# Designing a minibinder against shikimate kinase

The surface this binder covers on shikimate kinase from Bacteroidota is built from helices and loops. It offers exposed leucines and phenylalanines, interspersed with acidic and basic side chains. The binder is a helical protein of 80 residues. Nothing here has been tested in an assay: the structures and all effects on binding are computed predictions.

Target sequence: MRYFLIGFMGCGKSTIGKKLAKKIGYSFIDLDRYIESKLYKTILEIFNEKGEAEFRLIETKYLKEVSLFEDIVISTGGGTPCFFENLDLMKSSGKVIYLHLEHQALVNRLLNSKRYDRPLLEKLNRDDLDIFVSNKMSEREAFYEQAHIKISALSIDIDELATKIL

Starting binder: MESIELTEEQQKEFLEFLEEILKEAKKKEDKKLVKEFIKVVKENRDPDFLLRLIELLFDINEDFAASVLLILLELMRENQ

In silico complex, binder last:
């Protein structure tokens, strides 16, 4: 069986994916790390050198590759389901699990995750961040909501999740 | 609707912020990530490109991604 984890940035896809794989006796792949291992370049290098359009073609190529593996949990990037036929590929080759995080909870997490306190950051406008997150979520939500299973990214019980997918 | 390109002064300001983050970074992989992003900002003042790249950074280092997102949004607001 194959399980794909999707969700917005900051929802914990790789962390939850590793725990789920361990619980059910499956292997785990983070798609971005897989791409980096194959190309010997960081995602940042690939994107900067080739641009977004080529990066998304590369992403689709390696998603197709990992979709052929058995007994695996795959975490994807926040944008992965939104390009080409990637979501349809994941749904046809395995089960898609959406790790959902409420809009306001995500905004608060981003505000609290800044560890580099600098004078420029003291001018932070919460409204700008809220608008950015809202717009980005609005662009992507229709893809995420097509998942087979939607669960809250807050307080995930791995035992319960494992029972639900089996 | 394309965003207004960062000015050379804004680019310099962004780079000074990134240099301070680099000084504070403790892990080797974090220092490497910050150095790579500095190279991008030296070569590119297009805020729409930078935003798309920052979205990918959240899957690598959320704290760094959040910090550079907030600074970029502030610089973009100054151009409004």
């Amino acid at each position: 069986m194959r399980y794909f984890l999707i969700g917005f940035m900051g929802c914990g896809k790789s962390t939850i994916g590793k725990k789920l794989a361990k619980k059910i006796g499956y292997s785990f792949i983070d798609l971005d790390r897989y791409i980096e291992s194959k190309l010997y370049k960081t995602i940042l290098e690939i994107f900067n050198e080739k641009g977004e359009a080529e990066f998304r073609l590369i992403e689709t190529k390696y998603l197709k590759e990992v979709s052929l593996f058995e007994d695996i949990v795959i975490s994807t990037g926040g944008g992965t389901p939104c390009f080409f036929e990637n979501l349809d590929l994941m749904k046809s080759s395995g089960k898609v699990i959406y790790l959902h995080l409420e809009h306001q909870a995500l905004v608060n997490r981003l505000l609290n995750s800044k560890r580099y306190d600098r004078p420029l950051l003291e001018k932070l406008n919460r409204d700008d961040l809220d608008i950015f997150v809202s717009n980005k979520m609005s662009e992507r939500e229709a893809f995420y909501e097509q998942a087979h299973i939607k669960i809250s990214a807050l307080s995930i019980d791995i035992d319960e999740l494992a029972t639900k997918i089996l | 609707m394309e965003s207004i390109e960062l000015t050379e002064e804004q680019q310099k300001e962004f780079l000074e912020f990134l240099e301070e983050i680099l000084k504070e970074a403790k892990k080797k992989e974090d220092k490497k990530l910050v150095k790579e992003f500095i190279k991008v900002v030296k070569e590119n003042r297009d805020p729409d490109f930078l935003l798309r790249l920052i979205e990918l950074l959240f899957d690598i280092n959320e704290d760094f991604a959040a910090s550079v997102l907030l600074i970029l949004l502030e610089l973009m607001r100054e151009n409004q």

Each variant is made from the running best and compared with it. Replacements always refer to the binder.

## The hydrophobic patches

As for Leu53Ala + Ile60Arg + Glu74Pro, the binder is predicted to end up binding better. Ala53 keeps the contact with target Phe47 but gives up Leu44, while Arg60 sits near the like charge of target Arg33. Glu74 has no steady partner, whereas Pro74 rests against target Lys123 and Leu124. That added packing may help, though no replacement is isolated. All three are carried forward.

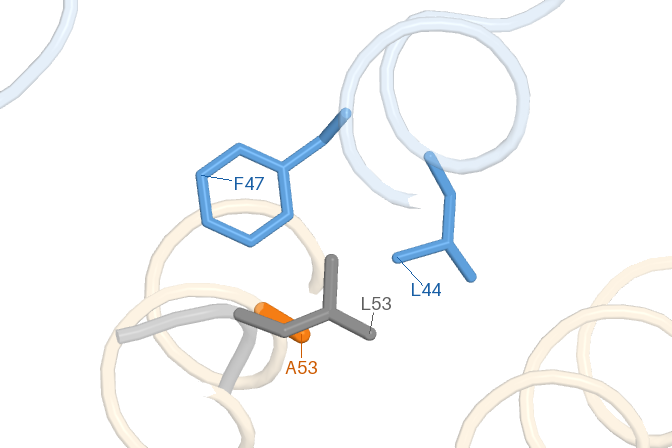
Leu53Ala beside target Leu44 and Phe47, with the old side chain in gray, the new one in orange and target residues in blue. These views use one predicted model apiece and draw its polar contacts as dashes; the discussion ignores those that don't recur across predictions.

Glu36Arg + Ala66Gln + Leu70Trp likely makes the binder a looser one than the running best. Arg36 trades a hydrogen bond to target Thr42 for a salt bridge with Glu45. Gln66 reaches the target backbone at Arg109 and Ser113, where alanine makes little contact. Trp70 spreads toward target Leu110 and Leu111 but leaves Arg115 and Leu129. The added bulk may disturb the neighboring loop, since binder Asp63 loses its hold on target Lys114.

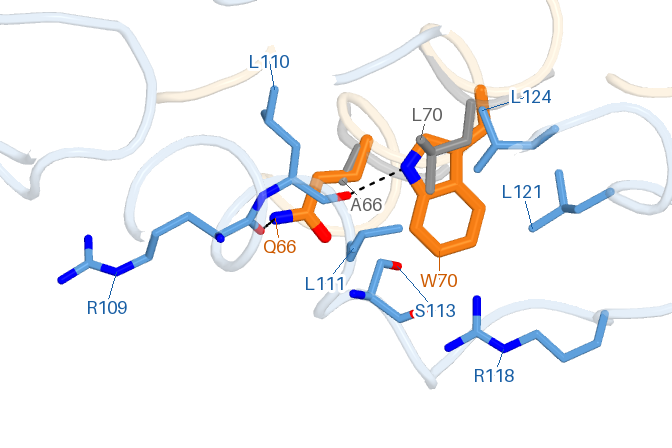
Leu70Trp and Ala66Gln near target Arg109, Leu110, Ser113 and Leu124.

Introduced into the running best, Glu13Asp + Leu57His + Leu73Phe produces a large predicted loss in binding. The shorter Asp13 touches target Leu120 but no longer pairs with Lys123. His57 presses a polar ring against target Leu44, which Leu57 only grazes. Phe73 retains target Leu129 and Phe132 but loses Asp128. Any of these could contribute.

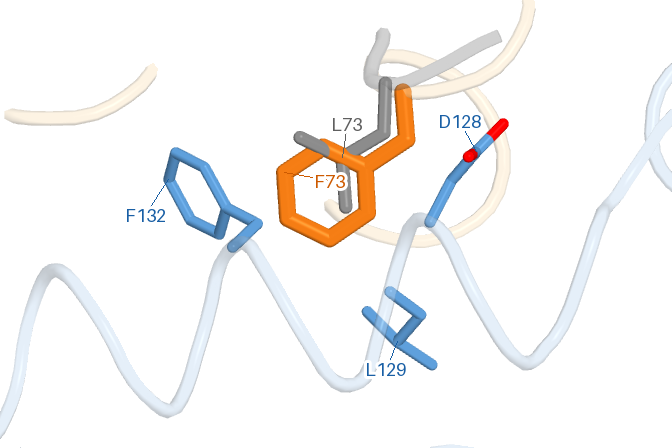
Leu73Phe beside target Asp128, Leu129 and Phe132.

For Lys39Glu + Phe49His, the predicted affinity is compromised. Position 39 hardly reaches target Asn48 with either charge, and His49 lies on target Phe47 as the phenylalanine does. Binder Asp63 again lets go of target Lys114, but the local contacts do not explain the result.

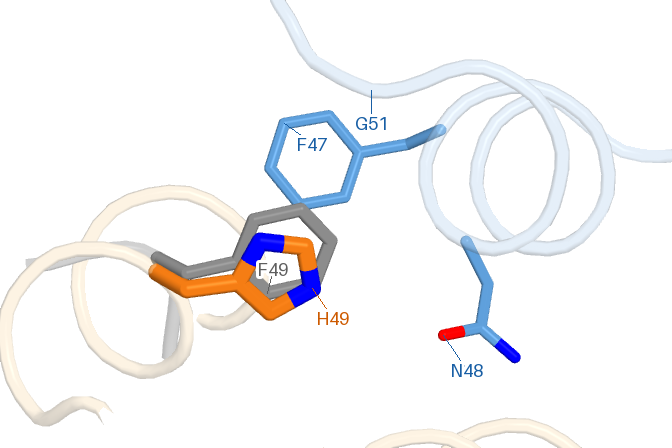
Phe49His near target Phe47, Asn48 and Gly51.

Following Glu20Gln + Phe37Ala + Phe58His, the binder is expected to bind far more weakly. No reliable bound arrangement emerges, so only the old contacts can guide us. Glu20 pairs with target Arg118, Phe37 covers Leu44, and Phe58 lies against Met9 and Leu110. Removing a charge and two hydrophobic rings together may undermine the interface, the binder's own fold, or both.

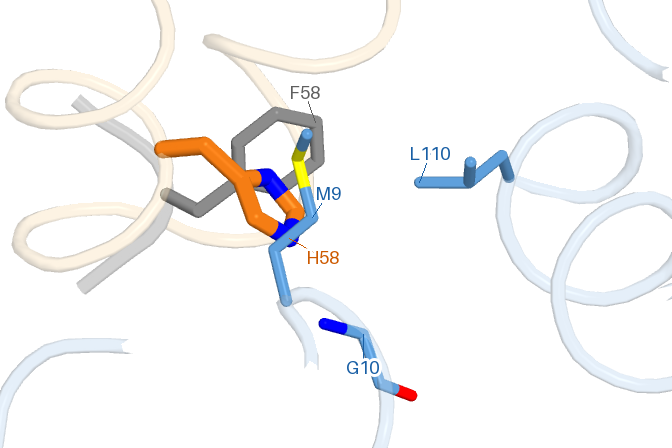
Phe58His with target Met9, Gly10 and Leu110.

## The Tyr116 loop and the rim of the Phe47 patch

With Glu36Asp + Ser67Asn, the binder ends up binding better in the prediction. Asp36 preserves the hydrogen bond to target Thr42 and adds contact with Leu44, despite lying near the like charge of Glu45. Ser67 scarcely reaches the target, but Asn67 hydrogen bonds to the backbone of target Lys114 and Tyr116. An amide can both donate and accept hydrogen bonds, which plausibly suits this exposed loop. Both replacements join the running best.

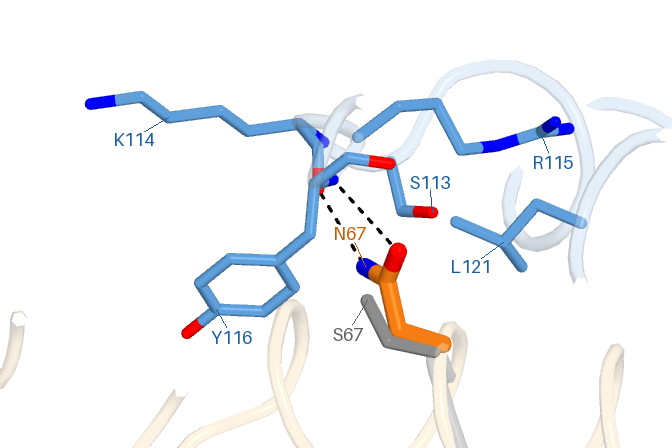
Ser67Asn beside target Lys114, Arg115 and Tyr116.

Lys39Gln + Val40Ile + Arg52Ile likely makes the binder tighter. Gln39 remains marginal, while the larger Ile40 adds target Leu44 to the existing contact with Asn48. Ile52 keeps the packing against target Phe47 and Glu52. It surrenders arginine's salt bridge to that glutamate, but also removes a positive charge near target Lys136 and Arg140. Relief of repulsion and fuller packing may outweigh the lost bridge. All three are kept.

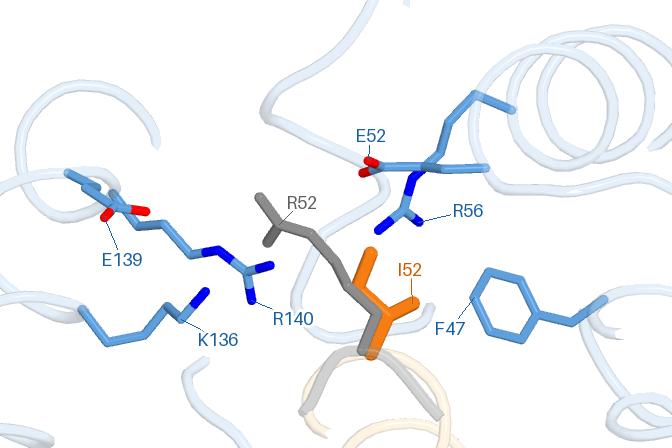
Arg52Ile among target Phe47, Glu52, Lys136 and Arg140.

## Around Arg33, Thr42 and Asn48

Introducing Leu33Phe + Ile52Trp + Arg60Tyr produces a large loss in predicted binding. Phe33 stays at the fringe of target Leu44, and Trp52 finds no partners beyond those of isoleucine. In the running best, Arg60 now forms salt bridges with target Asp30 and Glu36. Tyr60 exchanges them for a hydrogen bond to that glutamate and contact with Leu44. Binder Glu29 also loses its pairing with target Arg33. Three aromatic rings may be hard to accommodate together.

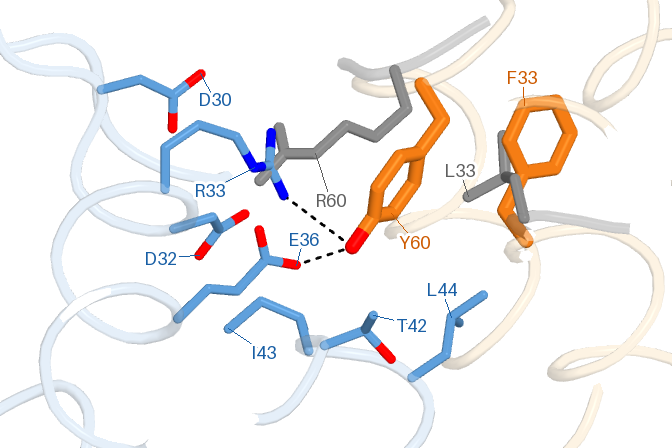
Arg60Tyr and Leu33Phe near target Asp30, Arg33, Glu36 and Leu44.

Predicted affinity for Gln39Lys + Arg60Ile + Pro74Lys is essentially unaltered. Position 39 stays peripheral. Ile60 touches target Arg33, shedding both arginine's salt bridges and its nearby like charge. Lys74 swaps proline's packing for a hydrogen bond to the backbone of target Leu120. The effects may offset one another, but the Arg60 bridges appear dispensable in this combination. The running best stays unchanged.

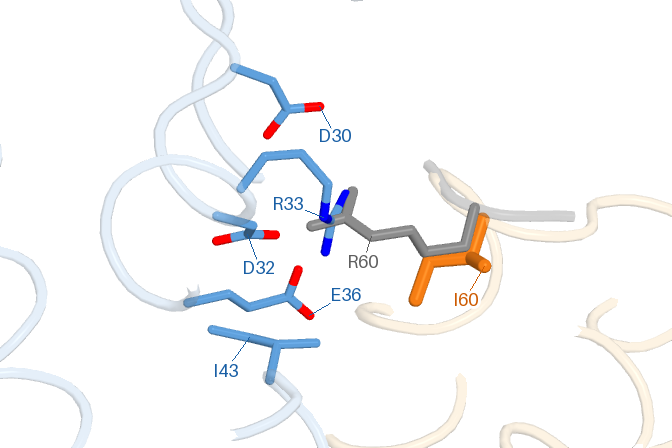
Arg60Ile near target Asp30, Arg33 and Glu36.

After Asp36Lys + Arg77His, the binder is predicted to bind more weakly. Like arginine before it, Lys36 gains a salt bridge to target Glu45 and loses the hydrogen bond to Thr42. His77 hydrogen bonds to target Asp128, but lacks arginine's salt bridge there and its reach to the Lys123 backbone. An attractive new charge pair may not repay the interactions it displaces.

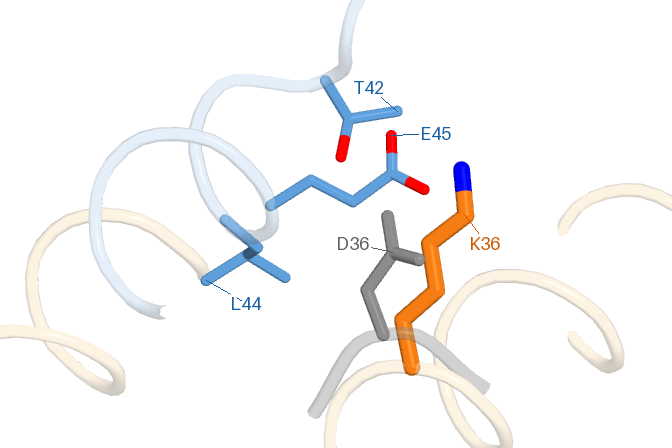
Asp36Lys beside target Thr42, Leu44 and Glu45.

As for Glu43Arg + Ala53Gly, the modelled binder binds about as well as before. Arg43 hydrogen bonds to the backbone of target Asn48, a residue that Glu43 also engages. Gly53, lacking alanine's methyl group, only brushes target Phe47 and Leu44. Both positions seem tolerant, and neither replacement is kept.

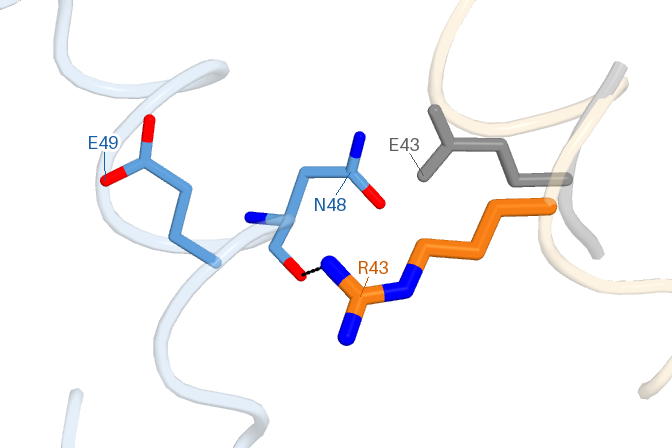
Glu43Arg near target Asn48 and Glu49.

## The flanks and center of the interface

Ile21Phe + Arg60Tyr + Leu70Tyr likely makes the binder looser. Phe21 meets target Tyr116 just as isoleucine does. Tyr60 replaces the salt bridges with hydrogen bonds to target Arg33, Glu36 and the Ile43 backbone. Tyr70, like the earlier tryptophan, bonds to the backbone of target Leu110 and leaves Leu129. The repetition suggests that leucine fits this site better than a large ring, although neither ring is tried alone.

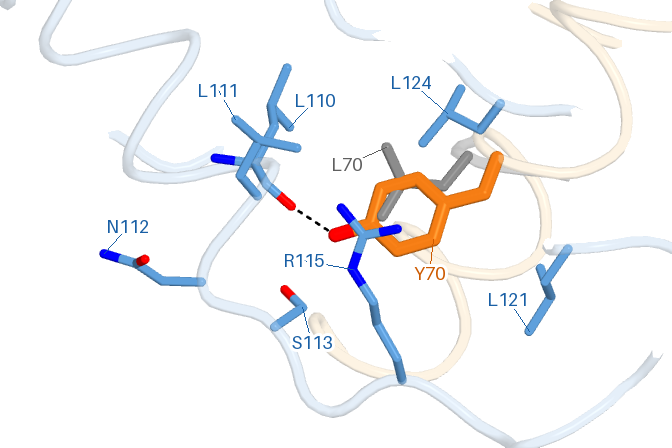
Leu70Tyr among target Leu110, Arg115, Leu121 and Leu124.

Introduced together, Asp36Phe + Ile40Ser + Glu55Phe produce a large predicted drop in binding. Phe36 contacts target Leu44 and Asn48 but cannot hydrogen bond to Thr42 through its side chain. The small, polar Ser40 loses isoleucine's packing. Phe55 stays on target Met9 and reaches Phe132 and Lys136, but forfeits the salt bridge with Arg140. A nonpolar ring probably suits these basic neighbors less well than a carboxylate does.

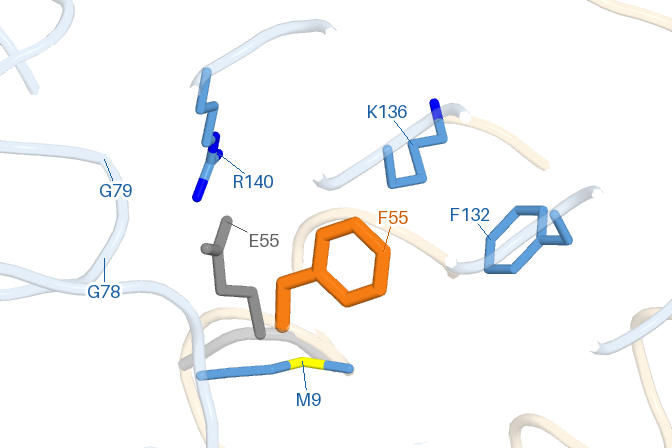
Glu55Phe among target Met9, Phe132, Lys136 and Arg140.

For Leu33Phe + Asp36Thr, the computed affinity is compromised. Phe33 now touches target Thr42, while Thr36 lies against Leu44 and Glu45 without bonding to Thr42. Binder Lys32 also loses its salt bridge with target Glu45. Threonine's hydroxyl seems not to substitute for the carboxylate, though Phe33 may share the responsibility.

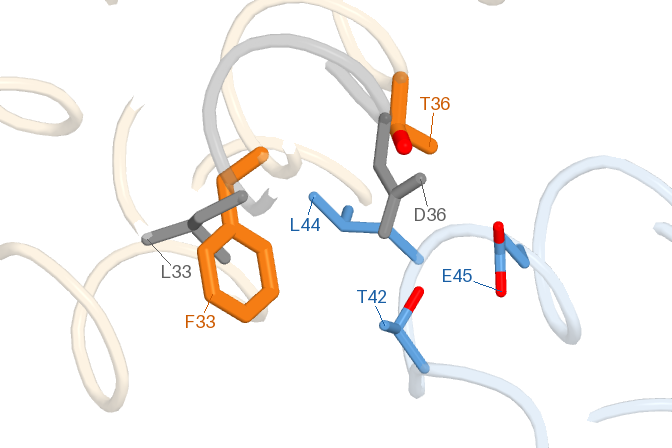
Asp36Thr and Leu33Phe beside target Thr42, Leu44 and Glu45.

Following Ile21Lys + Phe49Ala + Glu62Asp, the binder is expected to bind about as strongly as before. Lys21 still leans on target Tyr116, presumably through its aliphatic stem. Ala49 nearly loses touch with target Phe47, and the shorter Asp62 drops the salt bridge to Arg109. The contacts do not show why these losses cost so little, but they caution against blaming the earlier His49 result simply on the missing phenylalanine. None is adopted.

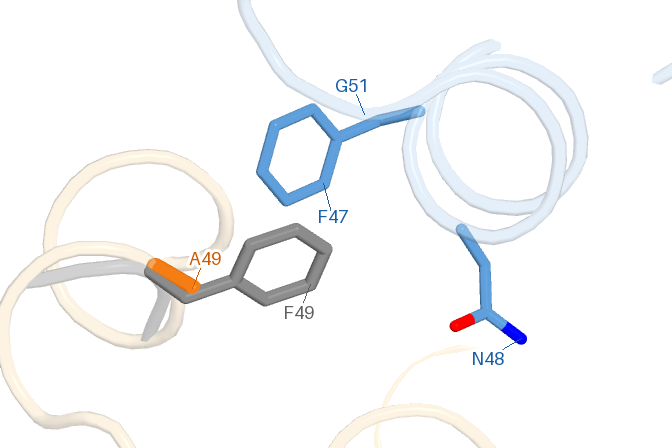
Phe49Ala near target Phe47, Asn48 and Gly51.

## What the target wants from a binder

The best design overall carries Glu36Asp + Lys39Gln + Val40Ile + Arg52Ile + Leu53Ala + Ile60Arg + Ser67Asn + Glu74Pro. It is predicted to bind far better than the starting binder, with a confidently modelled interface.

Final binder: MESIELTEEQQKEFLEFLEEILKEAKKKEDKKLVKDFIQIVKENRDPDFLLIAIELLFDRNEDFAANVLLILLPLMRENQ

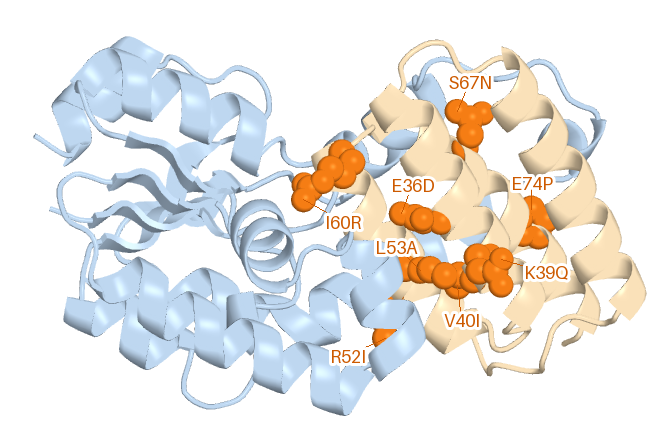
The final complex, with the target in pale blue, the binder in pale orange and side chains that differ from the start as orange spheres.

The predictions favor medium-sized aliphatic side chains on the target's hydrophobic patches. Binder Ile40, Ile52 and Leu56 cover the region around target Leu44 and Phe47, while binder Leu70 and Leu73 cover the region around Leu124, Leu129 and Phe132. Binder Phe58 remains against target Met9 and Leu110.

Around this packing, they favor well-placed polar groups: a carboxylate at binder position 36 for target Thr42, and an amide at 67 for the backbone of target Lys114 and Tyr116. Binder Glu13, Glu55 and Arg77 pair with target Lys123, Arg140 and Asp128, respectively, and variants that replace them fare worse. Binder positions 21, 39, 43, 49, 53, 62 and 74 appear more forgiving.

The predictions disfavor combinations that put large rings at binder positions 33, 52, 60, 70 or 73, or that sacrifice the hydrogen bond to target Thr42. Because every variant combines replacements, these preferences remain inferences, best supported where a pattern recurs.